# Nanobody recognition of an ArsR family transcriptional regulator

The surface covered by this nanobody was a largely helical patch of its target, an ArsR family transcriptional regulator. Two stretches distant in sequence came together there, presenting a mixture of nonpolar, polar and charged side chains.

Target sequence: MVEQQPDDLDLDAVFKALGHPIRREIIEQLADGPKSVSELADPHDVSLAAVSKHLRVLEDAGLLDIEEDGRVRRCHLDAAPLSDAFGWLTRYRVLWEDRFDALADHLENEDR

Starting nanobody sequence: QVQLVESGGGMVQPGGSLRLSCAASGFTDEIVAMDWVRRAPGKGPEWVSTIIVLIGSTSYADSVKGRFTISRDNAKNTLYLQMNSLKPEDTALYYCATMYMEDDILLLHWGQGTQVTVSS

Predicted complex (target, then binder):
Amino acid sequence: MVEQQPDDLDLDAVFKALGHPIRREIIEQLADGPKSVSELADPHDVSLAAVSKHLRVLEDAGLLDIEEDGRVRRCHLDAAPLSDAFGWLTRYRVLWEDRFDALADHLENEDR
Amino acid sequence: QVQLVESGGGMVQPGGSLRLSCAASGFTDEIVAMDWVRRAPGKGPEWVSTIIVLIGSTSYADSVKGRFTISRDNAKNTLYLQMNSLKPEDTALYYCATMYMEDDILLLHWGQGTQVTVSS
Repeated sequence: MVEQQPDDLDLDAVFKALGHPIRREIIEQLADGPKSVSELADPHDVSLAAVSKHLRVLEDAGLLDIEEDGRVRRCHLDAAPLSDAFGWLTRYRVLWEDRFDALADHLENEDR
Repeated sequence: QVQLVESGGGMVQPGGSLRLSCAASGFTDEIVAMDWVRRAPGKGPEWVSTIIVLIGSTSYADSVKGRFTISRDNAKNTLYLQMNSLKPEDTALYYCATMYMEDDILLLHWGQGTQVTVSS
């Protein structure tokens, strides 16, 4: 292991990776164990090309380790960047809360 | 509509234990992670622990590793923090937080907190 994780890239990439329901489902599938690209594609009604683009987004976020064994590509989950991303988000939740509190106040003012 | 209600705080002597609870209600969409965060007097928020609901994994801040255990009861939709070997520096207001997806937008909600005081 010679490459170091860039801090800023990992966090941004993880955040983007979680923004699509197919990618969240792929993460859940891989939590059960390694799977081939075709196994990951089967439950989704999209092309293999579209699934491959989703896998690249996951790989860029450091969430995916793809192992090639001849003609088969097997995907493995690496969960460490998720722990980093959620830890970071929680540290700054006060800033997020201000934005959501303003929306909640707007909706509640209709009752007055 | 969504609510997080923490409980289980109190005063305890050093070396003691407490178990915090966080009851979650009103979440109709997918919860992706739940957290404990604490705020000591005069300090900013400090992340304590996360459970990533999507994959079932847990993580902890170095300052609490080996002493605190996060867990979740899916049937009751309740998050727990078991705190053992408590120290004066663990004195803080402890908040529960939930990260959830609503229409593919990641949202964060947190409770009002429960006070933990560790002193002789």

All structures and binding outcomes came from computed models of the complex, not from measurement. Each trial altered the parent sequence, meaning the best-ranked design up to that point. Residues are numbered sequentially along each chain rather than by an antibody scheme. All mutations were in the binder, whose recognition loops are CDR1, CDR2 and CDR3.

## Trial 1: I55→R and A97→G

In the prediction, I55→R with A97→G appeared to impair binding, and neither was kept. In CDR2, I55 had rested against target A31, L77, A79 and L82, whereas A97 in CDR3 had no consistent contact. The variant could not be placed reliably. A charged arginine probably suited that nonpolar patch poorly, although glycine may also have loosened CDR3.

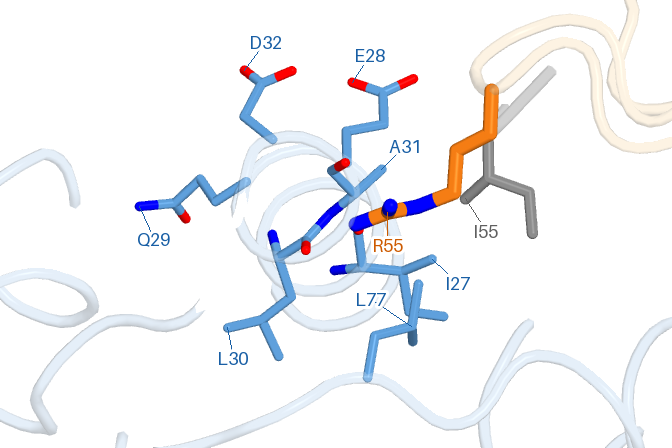
I55→R is overlaid on the parent pose near target I27, A31 and L77, with the old side chain gray, the new one orange and target residues blue. Only one of the repeated predictions is pictured each time, with dashes for its possible hydrogen bonds; a bond that most other predictions lack is treated as absent in the text.

## Trial 2: M99→F and L107→F

The CDR3 mutations M99→F and L107→F made predicted binding stronger, and both entered the parent sequence. Binder M99 had touched target F86; phenylalanine kept that contact and also reached L89. Position 107 had no steady partner before or after. Broader nonpolar packing at 99 was the likelier explanation, though it was not tested alone.

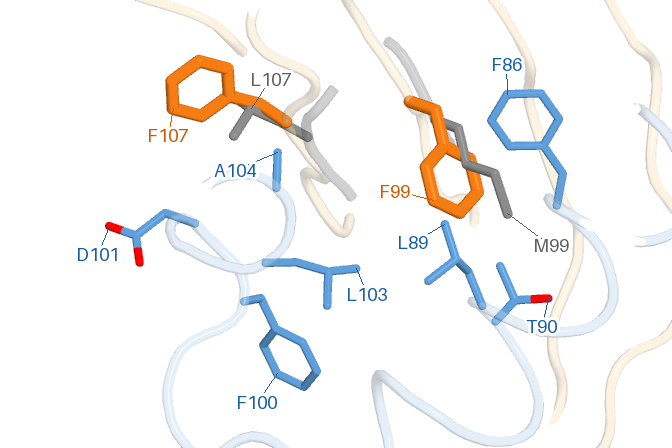
M99→F and L107→F are shown with target residues including F86, L89 and T90.

## Trial 3: D104→E

The binder bearing D104→E was predicted to engage the target more tightly than the parent sequence did, and replaced it. The longer CDR3 side chain stayed against target G19 but gave up a salt bridge to R24. As the binder shifted, its I55 gained contact with target L82 and its M101 with target L18. This packing may have outweighed the lost ion pair.

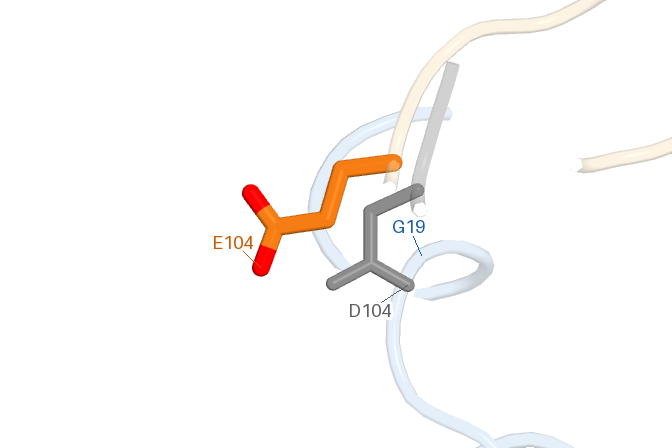
D104→E is shown beside target G19, with the old binder overlaid on the new pose.

## Trial 4: L54→R and L108→M

The expectation from modelling was that L54→R with L108→M greatly weakened binding, so the parent sequence stood. In CDR2, L54 had lain against target R24, I27 and E28, while L108 in CDR3 only grazed target V94. No dependable pose emerged. Arginine may have sacrificed packing while bringing like charge near target R24, but the mutations were not separated.

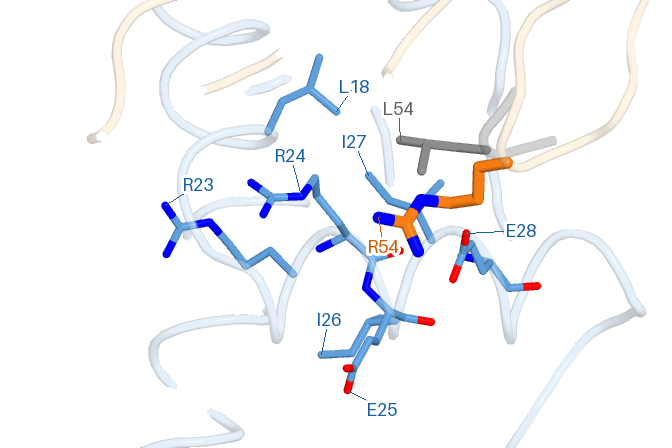
L54→R is overlaid on the parent pose near target R24, I27 and E28.

## Trial 5: A33→W

It seemed from the prediction that the A33→W variant bound far less strongly than the parent sequence, and it was set aside. The methyl group of A33, in CDR1, had sat against target F86. Tryptophan was plausibly too bulky for so close an approach, though the variant's placement was too uncertain to show this.

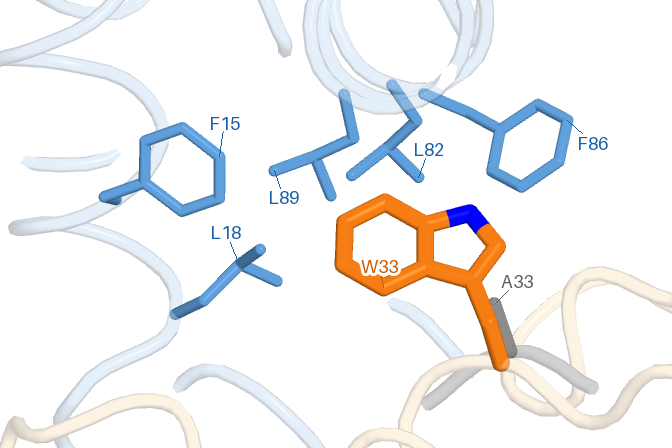
A33→W is shown with target L82, F86 and L89.

## Trial 6: A33→L and M101→S

With A33→L and M101→S, the modelled binder appeared to bind much less tightly, and both were dropped. Binder A33 had contacted target F86, and M101 in CDR3 had contacted target L18 and R24. Without a trustworthy pose, crowding by leucine and loss of packing by the short, polar serine both remained possible causes.

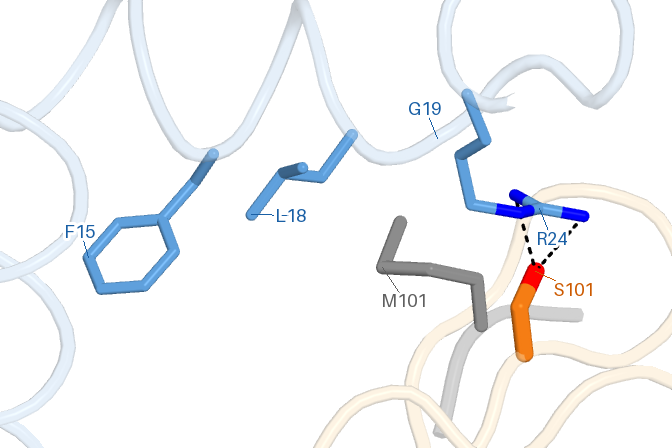
M101→S is shown with target F15, L18, G19 and R24.

## Trial 7: D35→N and I52→R

Together, D35→N and I52→R appeared to impair predicted binding severely and were not retained. In CDR1, D35 had formed a hydrogen bond to target T90, while I52 in CDR2 lay against target L82 and S83. The new contacts could not be established. Because asparagine can still form hydrogen bonds, placing arginine's charge against a leucine was the more suspect change.

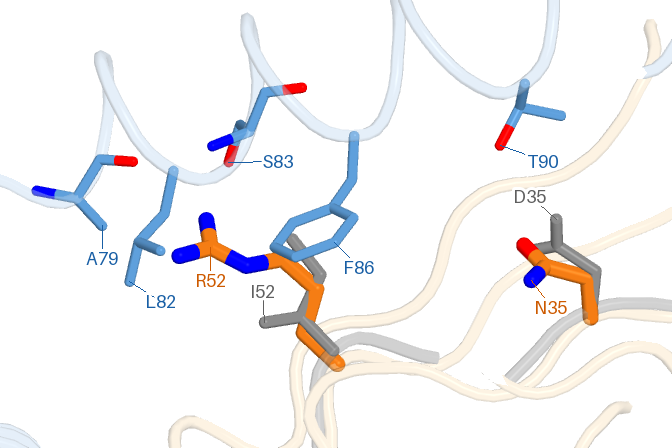
I52→R and D35→N are overlaid on the parent pose near target L82, S83, F86 and T90.

## Trial 8: L54→I

L54→I made computed binding scarcely different, and leucine stayed. Isoleucine preserved this CDR2 position's contacts with target I27 and E28 but lost the one with R24. The site apparently tolerated different branching in a nonpolar side chain of equal size.

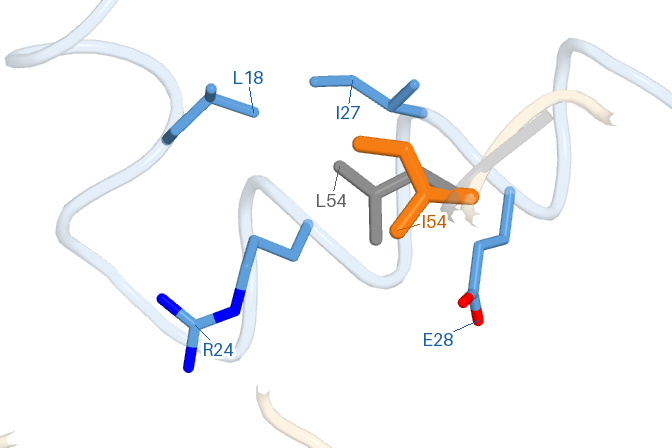
L54→I is shown with target L18, R24, I27 and E28.

## Trial 9: M101→F and F107→L

The binder bearing M101→F and F107→L was predicted to engage the target about as tightly as the parent sequence, which was kept. In CDR3, F101 retained target L18 and R24 and added G19, while binder L54 lost touch with target R24. Position 107 again had no regular partner, consistent with a minor role in trial 2.

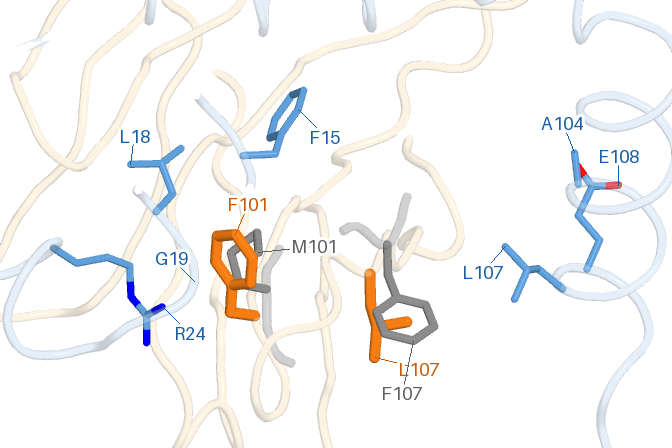
M101→F and F107→L are shown with target residues including L18, G19 and R24.

## Trial 10: D35→S and M101→F

The computed estimate was that D35→S with M101→F left binding essentially unchanged, and neither was adopted. Serine merely brushed target T90, where aspartate had made a hydrogen bond, and F101 again added target G19 to L18 and R24. Either the hydrogen bond contributed little or the ring compensated for its loss.

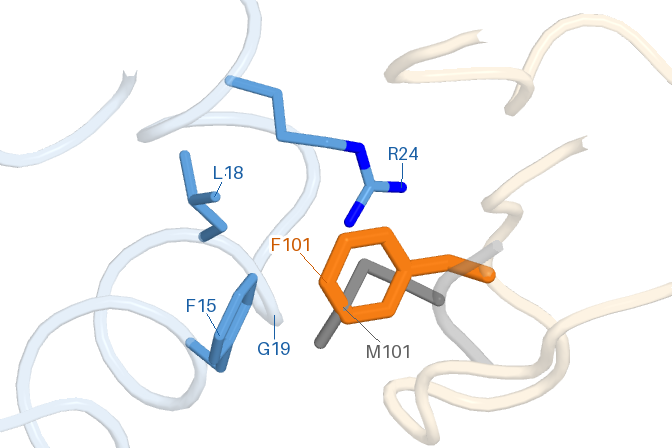
M101→F is shown with target F15, L18, G19 and R24.

## Trial 11: T28→I and E30→G

In the models, the variant with T28→I and E30→G seemed to bind more strongly than the parent sequence, and both mutations were carried forward. Local contacts in CDR1 did not explain this: before and after, position 28 had no stable partner and position 30 only skimmed target R24. In CDR3, however, M101 exchanged target R24 for F15, and E104 exchanged target G19 for K16, suggesting an indirect effect.

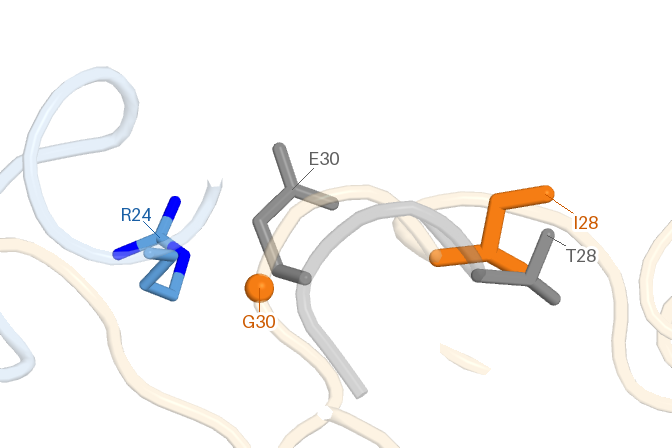
T28→I and E30→G are shown with target R24.

## Trial 12: M101→W

With M101→W, the binder was predicted to bind far less tightly, so methionine remained. It had packed against target F15 and L18; tryptophan instead met L18, G19 and R24 and formed a hydrogen bond to the L18 backbone. The binder shifted, separating its L54 from target R24, its E104 from target K16 and its L106 from target F86. Since phenylalanine had been tolerated in an earlier parent sequence, the larger indole probably exceeded the available room.

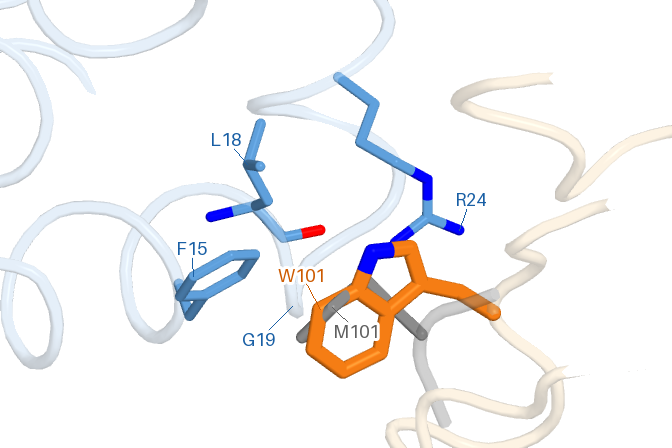
M101→W is shown with target F15, L18, G19 and R24.

## Trial 13: I55→N

I55→N appeared to impair modelled binding greatly and was discarded. Isoleucine had fitted against target A31 and L82, whereas asparagine made only glancing contact with A31, L77, A79 and L82. The pose moved, and binder L106 lost target F86. This single mutation supported the inference from trial 1 that the patch facing CDR2 preferred a nonpolar partner.

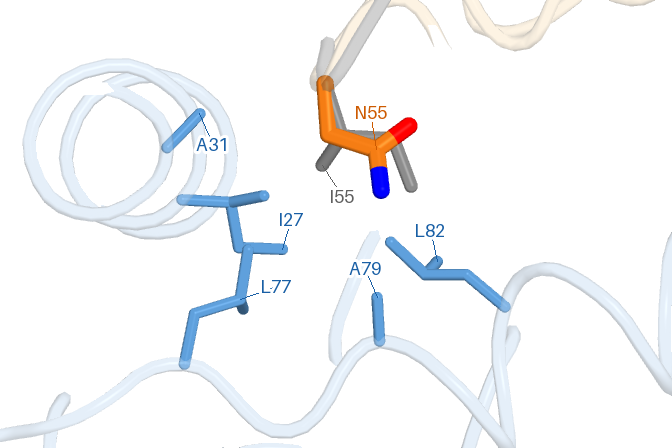
I55→N is shown with target A31, L77, A79 and L82.

## Trial 14: G30→D and E104→D

G30→D with E104→D made predicted binding much weaker, leaving the parent sequence in place. In CDR1, D30 formed a salt bridge with target R24, which glycine had hardly touched. In CDR3, the shorter D104 lost target K16 and only grazed G19. The binder shifted, and its M101 traded target F15 for R24. The new ion pair apparently could not offset these changes, though neither mutation could be blamed alone.

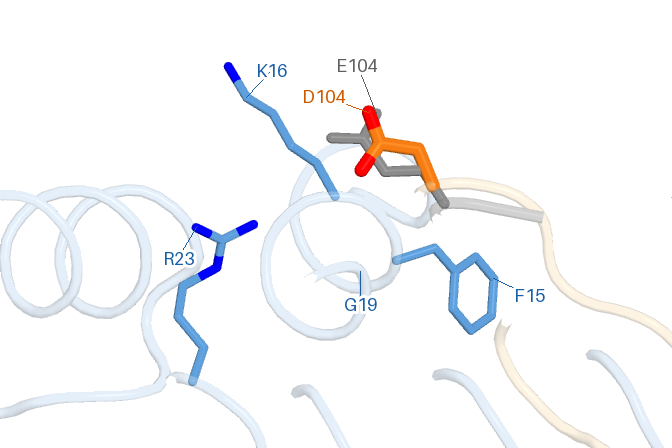
E104→D is shown with target F15, K16, G19 and R23.

## Trial 15: A33→Y and L108→F

The binder bearing A33→Y and L108→F was computed to engage the target far less tightly than the parent sequence, and was not kept. Its Y33 stayed on target F86 and added a hydrogen bond to the G87 backbone, while position 108, previously without a steady contact, reached target L95. In the shifted pose, binder I52 lost target F86, M101 lost target F15, and E104 moved from target K16 to G19. The larger rings seemingly gained local contacts at the expense of the wider fit.

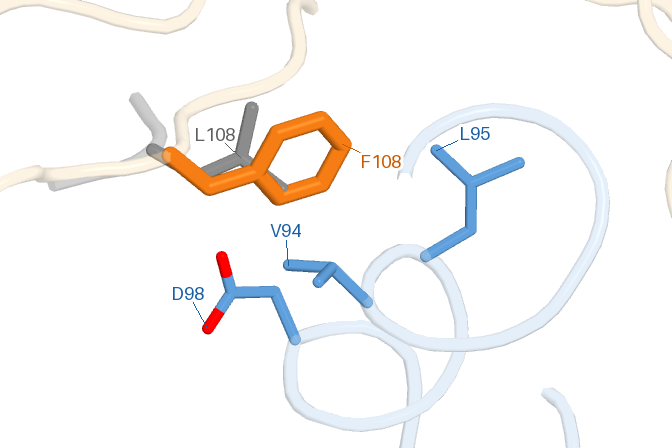
L108→F is shown with target V94, L95 and D98.

## Trial 16: A33→F

The prediction was that A33→F weakened binding, and alanine was retained. Phenylalanine reached target L89 as well as F86, but the binder shifted. Its W47 and T50 gained target F86, and its D29 made a backbone hydrogen bond to target R24. Meanwhile, binder V32 and I52 lost target F86, and D35 lost its hydrogen bond to target T90. Every variant with a larger residue at 33 ranked lower, suggesting that alanine left room for its neighbours to pack.

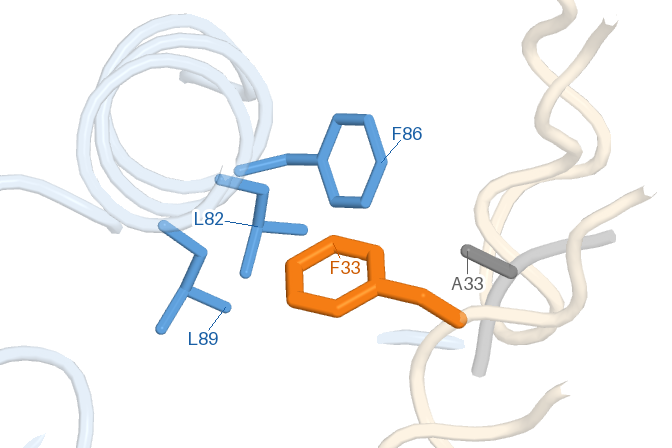
A33→F is shown with target L82, F86 and L89.

## The resulting design

The best design was that of trial 11, carrying T28→I, E30→G, M99→F, D104→E and L107→F. It ranked far above the start, and its interface was predicted with confidence.

Final sequence: QVQLVESGGGMVQPGGSLRLSCAASGFIDGIVAMDWVRRAPGKGPEWVSTIIVLIGSTSYADSVKGRFTISRDNAKNTLYLQMNSLKPEDTALYYCATFYMEDEILFLHWGQGTQVTVSS

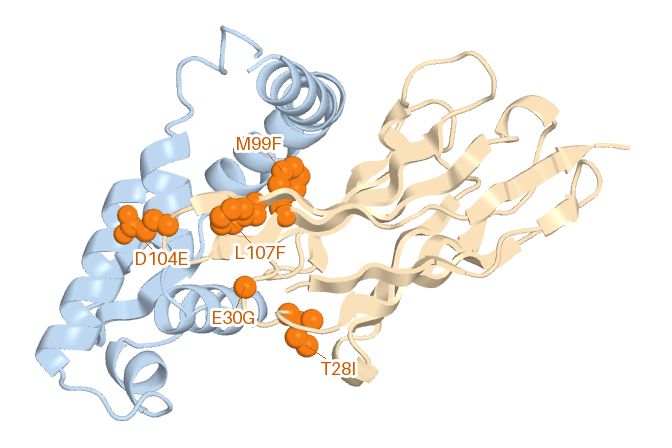
The final complex is shown with the target pale blue, the binder pale orange and side chains that differ from the start as orange spheres.

## What this target wants from a binder

The predictions favored a nonpolar enclosure around target F86, built from binder V32, A33, I52, F99 and L106, with a small residue at 33 and probably an aromatic one at 99. Beside it, they favored aliphatic side chains in CDR2: isoleucine at 55 against target A31 and L82, and leucine or isoleucine at 54 against target I27 and E28. In CDR3, methionine or phenylalanine at 101 suited the surface around target L18, and glutamate was preferred to aspartate at 104.

Binder W47 and D35 met target T90, although the D35 hydrogen bond may have been dispensable. Binder D29 formed a salt bridge with target R24, but that position was never varied.

The predictions disfavored extra bulk at 33, tryptophan at 101, asparagine at 55, and variants carrying arginine at 52, 54 or 55. Overall, they favored preserving the nonpolar fit over gaining a salt bridge or hydrogen bond at its expense.